Q: What is the target?

A: A bacterial protein annotated as containing a WD40 repeat domain, possibly just one domain of it. The binder is a helical minibinder of 70 residues.

Q: These are the starting sequences.

Target: MSRRVRAASVQDPPAPWKRRGVHAVGGLTDVGFGRGSDLLLVVSTSGRGVIDCTGGLRVARDPSVPGPGEDDWQDTFELEVEGIGPLAGQRVRTAGLFGGGLARCTRDGWTVERLALDWPEASLLLLPPGAWIYETRPGRSAEFTKVAVESEVRAWGFSPTGRSLVIATSSDVTVFGR

Starting binder: MDEIDRFIERVKEYVKASGNPKLARFLKVYRVALLKAGGNEFRREYIVKLFKKDARKYFPGDPILQELLN

Structure prediction before any mutation:
Amino acid sequence: MSRRVRAASVQDPPAPWKRRGVHAVGGLTDVGFGRGSDLLLVVSTSGRGVIDCTGGLRVARDPSVPGPGEDDWQDTFELEVEGIGPLAGQRVRTAGLFGGGLARCTRDGWTVERLALDWPEASLLLLPPGAWIYETRPGRSAEFTKVAVESEVRAWGFSPTGRSLVIATSSDVTVFGR
Amino acid sequence: MDEIDRFIERVKEYVKASGNPKLARFLKVYRVALLKAGGNEFRREYIVKLFKKDARKYFPGDPILQELLN
């Protein structure tokens, strides 16, 4: 398995997935989806943004950060961040530097795995329904697409709808959609 | 008190002394990440590596960070 993962080339996911965009976000720490949506709140050392993963476009930005002694719009213990723009009025659960995780599987059976074979580099693998990373049946091997190799992954996973897959690093967010 | 614990305590002073809100948030974020790592030495060392890399990239030449990046 490890040899196959190392040998695989990085490719965009197969149909029905499409690359929707790659967004530079310097100092990215955490991301989170609004409840039941494909709206991704992106948190950095320079503020907050929102990506609508359906179209792969940034739809909101608030560069303000709390001053010294001011209350933070981020709760790093509860892993929650106050939303902005289309997420205003929501407290969004986040994944990244402070913990947490995004969904690793969809209701219809797609899964995403992170394998750190050559730390700090990690391979991000997308597996179609019915595939299993630890396949042991004779004459079979796990079917996967290596969709990224990243050394500073903050979060990876699916939206609550299962229609978006994101990979967030310390410096960017890659969006795939179906 | 080790080097990471000294960083955690000094951040309070540097945040108040800083006139740069983005530097203040940068320091606060990494202080919290180190506190949440607790006694996990592997995770603490990883977070220190990330801190040093980001500090050099986003705040080059900052005298507060120069002192901490040794």
């Amino acid at each position: 398995m490890s040899r196959r993962v190392r040998a695989a080339s990085v490719q965009d996911p197969p149909a029905p997935w499409k690359r929707r965009g790659v967004h530079a976000v310097g100092g990215l720490t955490d991301v989170g989806f609004g409840r039941g949506s494909d709206l991704l709140l992106v948190v950095s050392t320079s503020g907050r943004g929102v990506i609508d993963c359906t179209g792969g476009l940034r739809v909101a930005r608030d560069p303000s950060v709390p001053g010294p002694g001011e209350d933070d719009w981020q709760d790093t213990f509860e892993l929650e961040v106050e939303g902005i723009g289309p997420l205003a009025g929501q407290r969004v659960r986040t994944a990244g530097l402070f913990g947490g995780g995004l969904a690793r599987c969809t209701r219809d059976g797609w899964t995403v795995e992170r394998l750190a074979l050559d730390w700090p580099e990690a391979s991000l693998l997308l597996l179609p329904p019915g595939a299993w990373i630890y396949e042991t049946r004779p004459g079979r091997s796990a079917e996967f697409t290596k969709v990224a190799v990243e050394s500073e992954v903050r979060a990876w996973g699916f939206s609550p709808t299962g229609r978006s897959l994101v990979i967030a690093t310390s410096s960017d967010v890659t969006v795939f959609g179906r | 008190m080790d080097e990471i614990d000294r960083f955690i305590e000094r951040v309070k002073e540097y945040v108040k002394a800083s006139g740069n809100p983005k530097l203040a948030r940068f320091l606060k974020v990494y202080r919290v990440a180190l506190l949440k790592a607790g006694g996990n030495e592997f995770r603490r060392e990883y977070i220190v590596k990330l801190f040093k890399k980001d500090a050099r990239k986003y705040f080059p030449g900052d005298p507060i960070l120069q002192e901490l990046l040794n």

Where is the site?

A: On a surface made largely of loops, including target residues Thr45, Val65, Trp73, Leu97 and Trp119. All structures and outcomes here are computed predictions, not measurements.

Q: The first candidate is K22N+Y46W. Binder Lys22 rests on target Ser46, and binder Tyr46 on target Trp119. Would it bind better or worse than the start?

A: Far better, as predicted, so it becomes the baseline. Asn22 hydrogen-bonds to the target backbone at Thr45, Pro63 and Val65, while Trp46 reaches target Leu97 as well as Trp119. The binder shifts, bringing its first helix against target Trp73. A short amide plausibly suits exposed backbone, and a larger ring the hydrophobic patch, but neither swap can take sole credit.

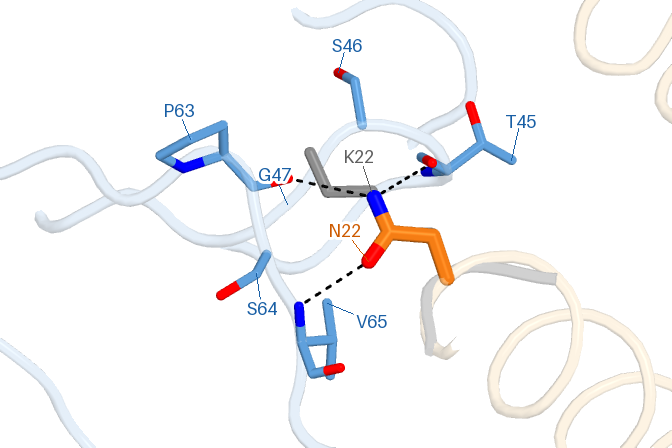
K22N near target Thr45, Pro63 and Val65, with the old binder overlaid on the new pose, the old side chain gray, the new orange and the target blue. Here and below, any dashes link polar atoms that lie close in one sampled model; some don't hold up in repeat predictions, and the text doesn't count them.

Q: In R31E+L35H, binder Arg31 starts against target Trp73 and paired with Asp75, while binder Leu35 grazes Asp75 and Phe77. Tighter or looser?

A: Much looser, by prediction. Neither new residue keeps a steady contact, the pose moves, and the first helix leaves Trp73. Glutamate may be repelled by Asp75, though His35 could also contribute.

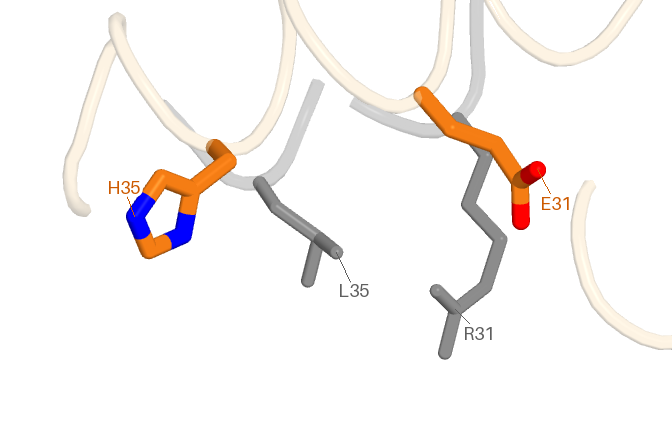
R31E+L35H, with the old binder overlaid on the new pose and no target residue near enough to draw.

Q: N22G+A24M replaces the binder's backbone-bonding Asn22 and its Ala24, which touches target Pro68. Is the target held more firmly?

A: No, less firmly in the model. Gly22 only brushes target Thr45 and Val65, and Met24 still lies on Pro68. The lost hydrogen bonds are a likely cause, although the swaps aren't separated.

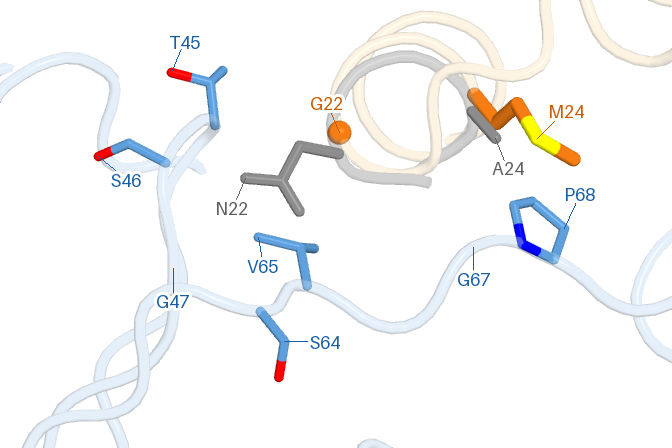
N22G+A24M beside target Thr45, Val65 and Pro68.

Q: Binder Tyr30 lies against target Leu97, and binder Phe59 against target Thr45. Would Y30G+F59S bind better or worse?

A: The prediction is far worse, with no reliable placement of the binder. Two aromatic contacts go at once, and glycine may also weaken the helix.

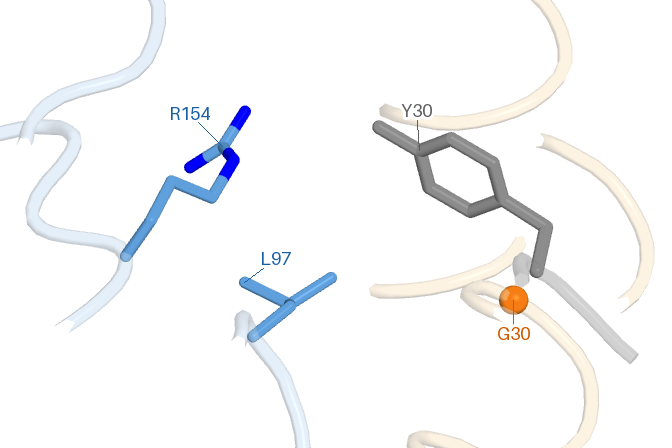
Y30G near target Leu97 and Arg154, with the variant overlaid on the earlier pose.

Q: Binder Arg25 forms a salt bridge with target Asp30 and leans on Val65. Is R25S tighter or looser?

A: It is predicted to be much looser, and no dependable pose emerges. Serine is probably too short to reach Asp30 or cover Val65.

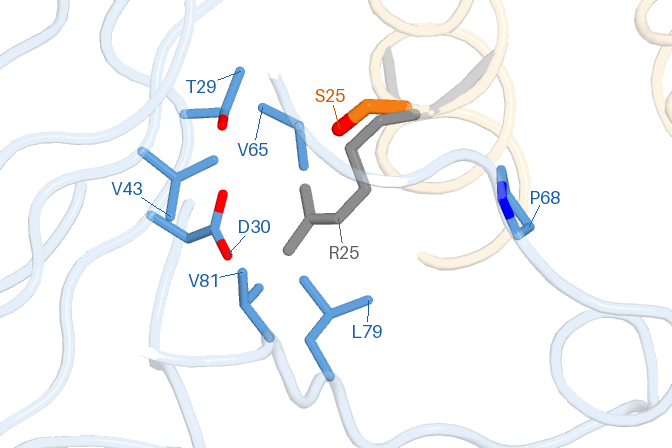
R25S near target Asp30 and Val65, with the variant overlaid on the earlier pose.

Q: Binder Pro21 just skims target Val65, Pro66 and Gly67. Does P21W give a firmer hold?

A: No, a far weaker one is expected. Trp21 settles on target Pro66, Gly67 and Pro68, but binder Lys28 loses its packing on Pro68 and Trp73. Other contacts are gained, so the cause is unclear; proline may help start the second helix.

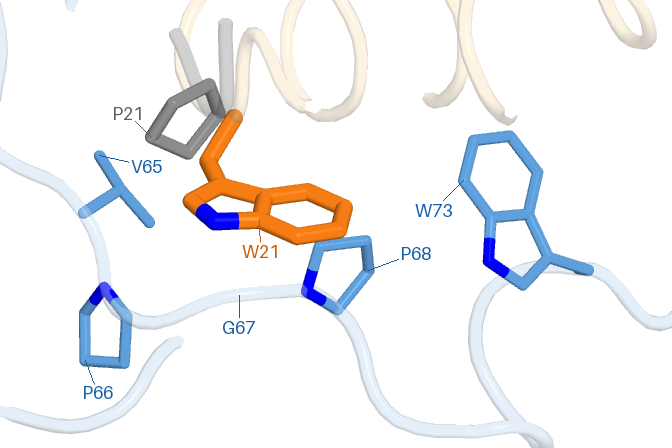
P21W beside target Val65, Pro66, Gly67 and Pro68.

Q: Binder Ala33 sits against target Leu97 and Phe98. Would A33S be better or worse?

A: Far worse by prediction, without a trustworthy pose. The added hydroxyl presumably fits poorly against two hydrophobic side chains, and serine favors helices less than alanine does.

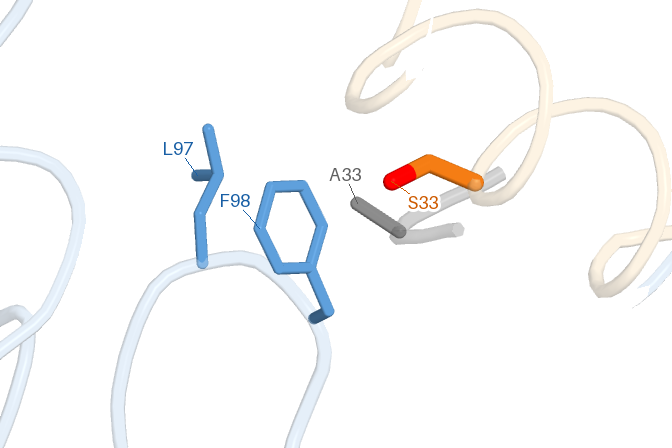
A33S beside target Leu97 and Phe98.

Q: K12W+A24Y changes binder Lys12, on target Trp73, and binder Ala24, on target Pro68. Tighter or looser?

A: Much looser in the model, which cannot settle on a placement. Two large rings may crowd this part of the target, but either could be responsible.

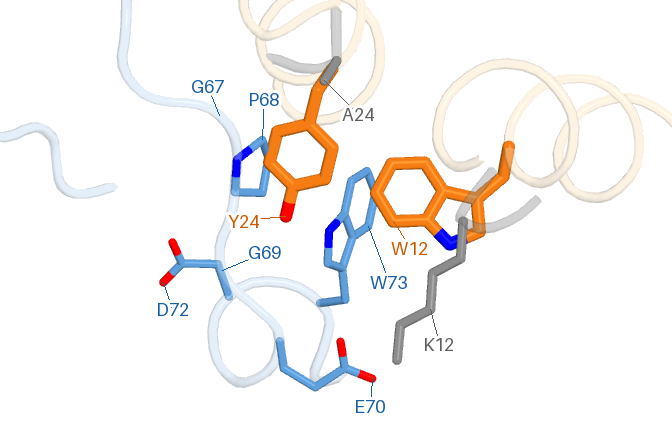
K12W+A24Y near target Pro68, Asp72 and Trp73, with the variant overlaid on the earlier pose.

Q: Binder Val29 touches target Phe98, and binder Arg43 hydrogen-bonds to the backbone of target Leu97. Does V29Y+R43N hold on more firmly?

A: No, far less firmly, as computed, and the pose is uncertain. Tyrosine may be too large for valine's space, and asparagine too short for arginine's bond.

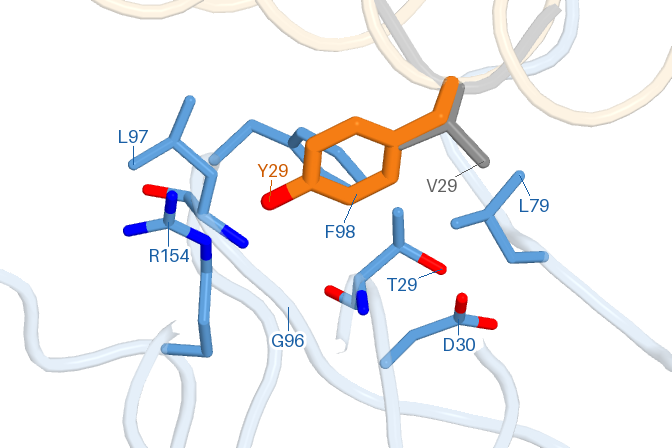
V29Y near target Leu79, Leu97 and Phe98, with the variant overlaid on the earlier pose.

Q: Binder Val32 nestles among target Phe77, Leu79 and Phe98. Would V32K bind better or worse?

A: Far worse is the prediction, with no credible pose. The swap probably forces a charge into a hydrophobic cluster.

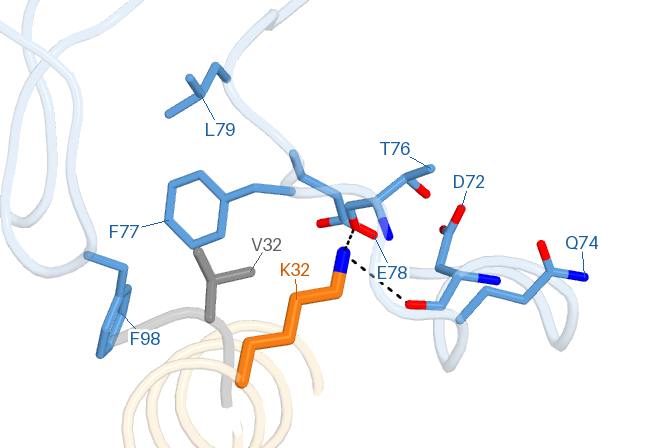
V32K beside target Phe77, Leu79 and Phe98.

Q: R31A swaps only binder Arg31, the partner of target Trp73 and Asp75. Tighter or looser?

A: Much looser, according to the model. Ala31 scarcely reaches Trp73 and cannot pair with Asp75. Together with the glutamate candidate, this suggests that arginine's reach and positive charge suit this acidic, aromatic stretch.

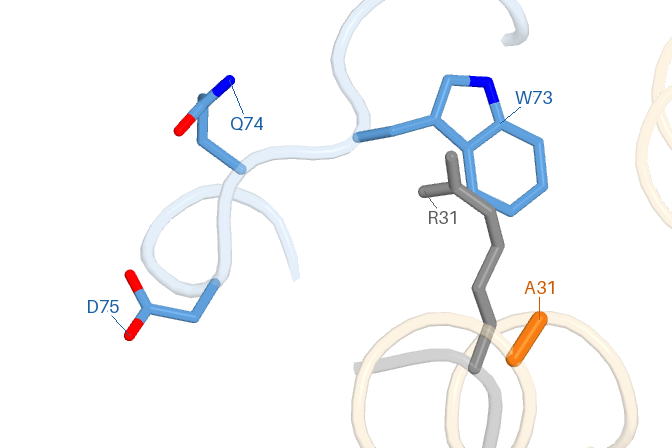
R31A beside target Trp73, Gln74 and Asp75.

Q: Binder Lys12 rests on target Trp73. Binder Lys28 touches Trp73 and Pro68 and bonds to the backbone of target Asp72. Is K12I+K28Q a firmer binder?

A: No, it is predicted to be far weaker, and its placement is unresolved. Removing two positive charges near target Glu70 and Asp72 may be costly, though their shares are unknown.

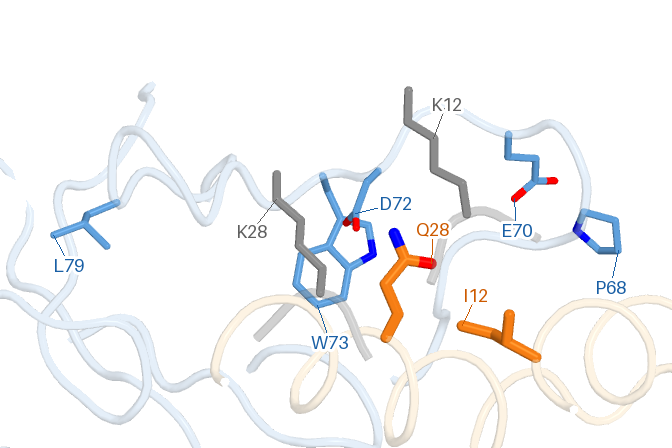
K12I+K28Q near target Pro68, Glu70, Asp72 and Trp73.

Q: Binder Leu35 grazes target Asp75 and Phe77, and binder Asp54 forms a salt bridge with target Arg154. Would L35K+D54H be better or worse?

A: Better, by prediction, and it becomes the baseline. Lys35 lies along target Asp75, Thr76 and Phe77, while His54 hydrogen-bonds to target Glu152. Binder Lys12 also gains a bond to the Trp73 backbone. Both swaps make the binder less negative beside acidic residues, which may help, but neither is tested alone.

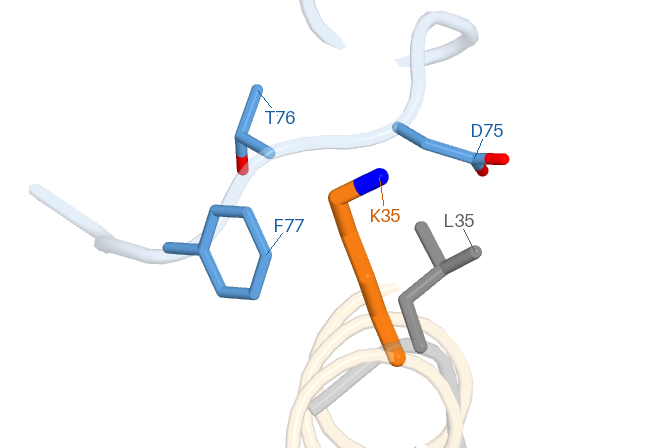
L35K beside target Asp75, Thr76 and Phe77.

Q: Binder Lys12 now both touches and bonds to target Trp73, and binder Tyr30 still meets target Leu97. Is K12D+Y30N tighter or looser?

A: Much looser in the prediction, with no convincing pose. Aspartate brings negative charge toward an acidic stretch, and asparagine offers Leu97 little hydrophobic surface. Every candidate altering either position fares poorly, but always with a second swap.

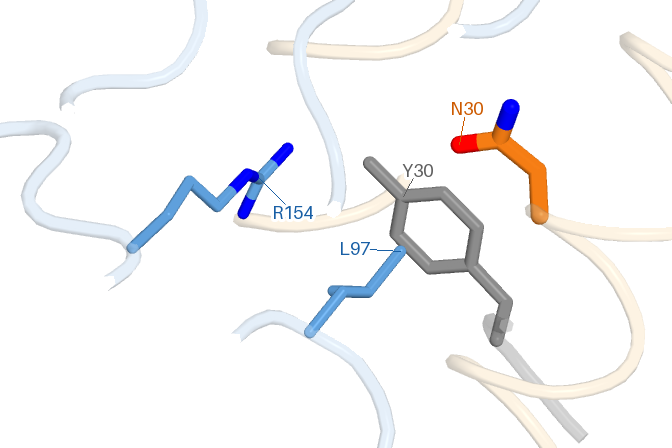
Y30N near target Leu97 and Arg154.

Q: R25H replaces binder Arg25, still paired with target Asp30 and against Val65. Is the target held more firmly?

A: Yes, more firmly, as modelled, so this swap is kept. His25 hydrogen-bonds to Asp30 and lies against both it and Val65, although binder Arg31 loses its salt bridge to target Asp75. Given the serine result, position 25 seems to need enough size to fill the space and reach Asp30, rather than a full positive charge.

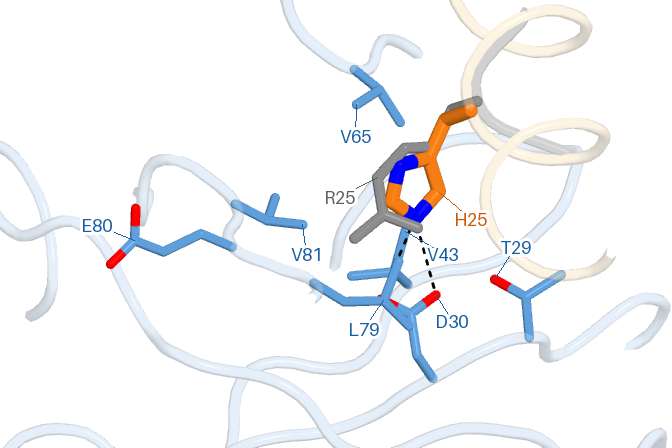
R25H beside target Asp30, Val43 and Val65.

Q: Which design is best overall?

A: The one carrying K22N+R25H+L35K+Y46W+D54H. It is predicted to bind far better than the start, with a confidently modelled interface.

Final binder: MDEIDRFIERVKEYVKASGNPNLAHFLKVYRVALKKAGGNEFRREWIVKLFKKHARKYFPGDPILQELLN

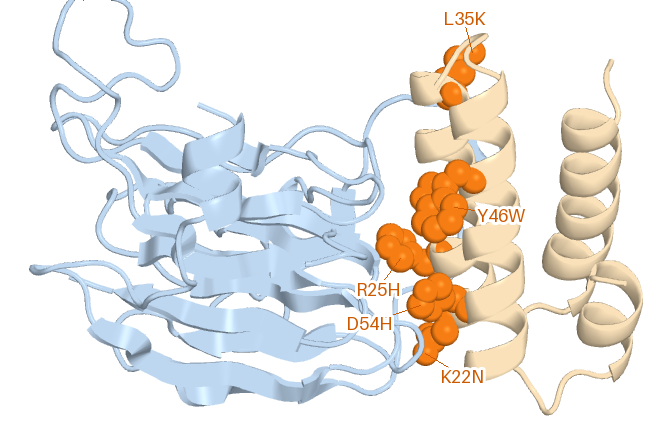
The final complex, with the target pale blue, the binder pale orange and the side chains that differ from the start as orange spheres.

Q: What does this target want from a binder?

A: The predictions favor a second helix with small hydrophobic residues at its center: Val32 against target Phe77 and Leu79, and Ala33 against target Leu97. Binder position 25 suits histidine, reaching target Asp30 and Val65, and position 31 suits arginine, beside target Trp73.

Paired swaps give softer evidence. They favor binder Asn22 for bonding to target backbone, lysines at 12, 28 and 35 along the acidic stretch around target Trp73, and His54 by target Glu152. They also support binder Val29, Tyr30 on target Leu97, Trp46 on target Trp119, and Phe59 on target Thr45.

The predictions argue against charge at binder position 32, a hydroxyl at 33, short side chains at 25 or 31, and tryptophan at 21. More tentatively, they disfavor bulky rings at 24 or 29 and acidic residues facing target Asp72 and Asp75.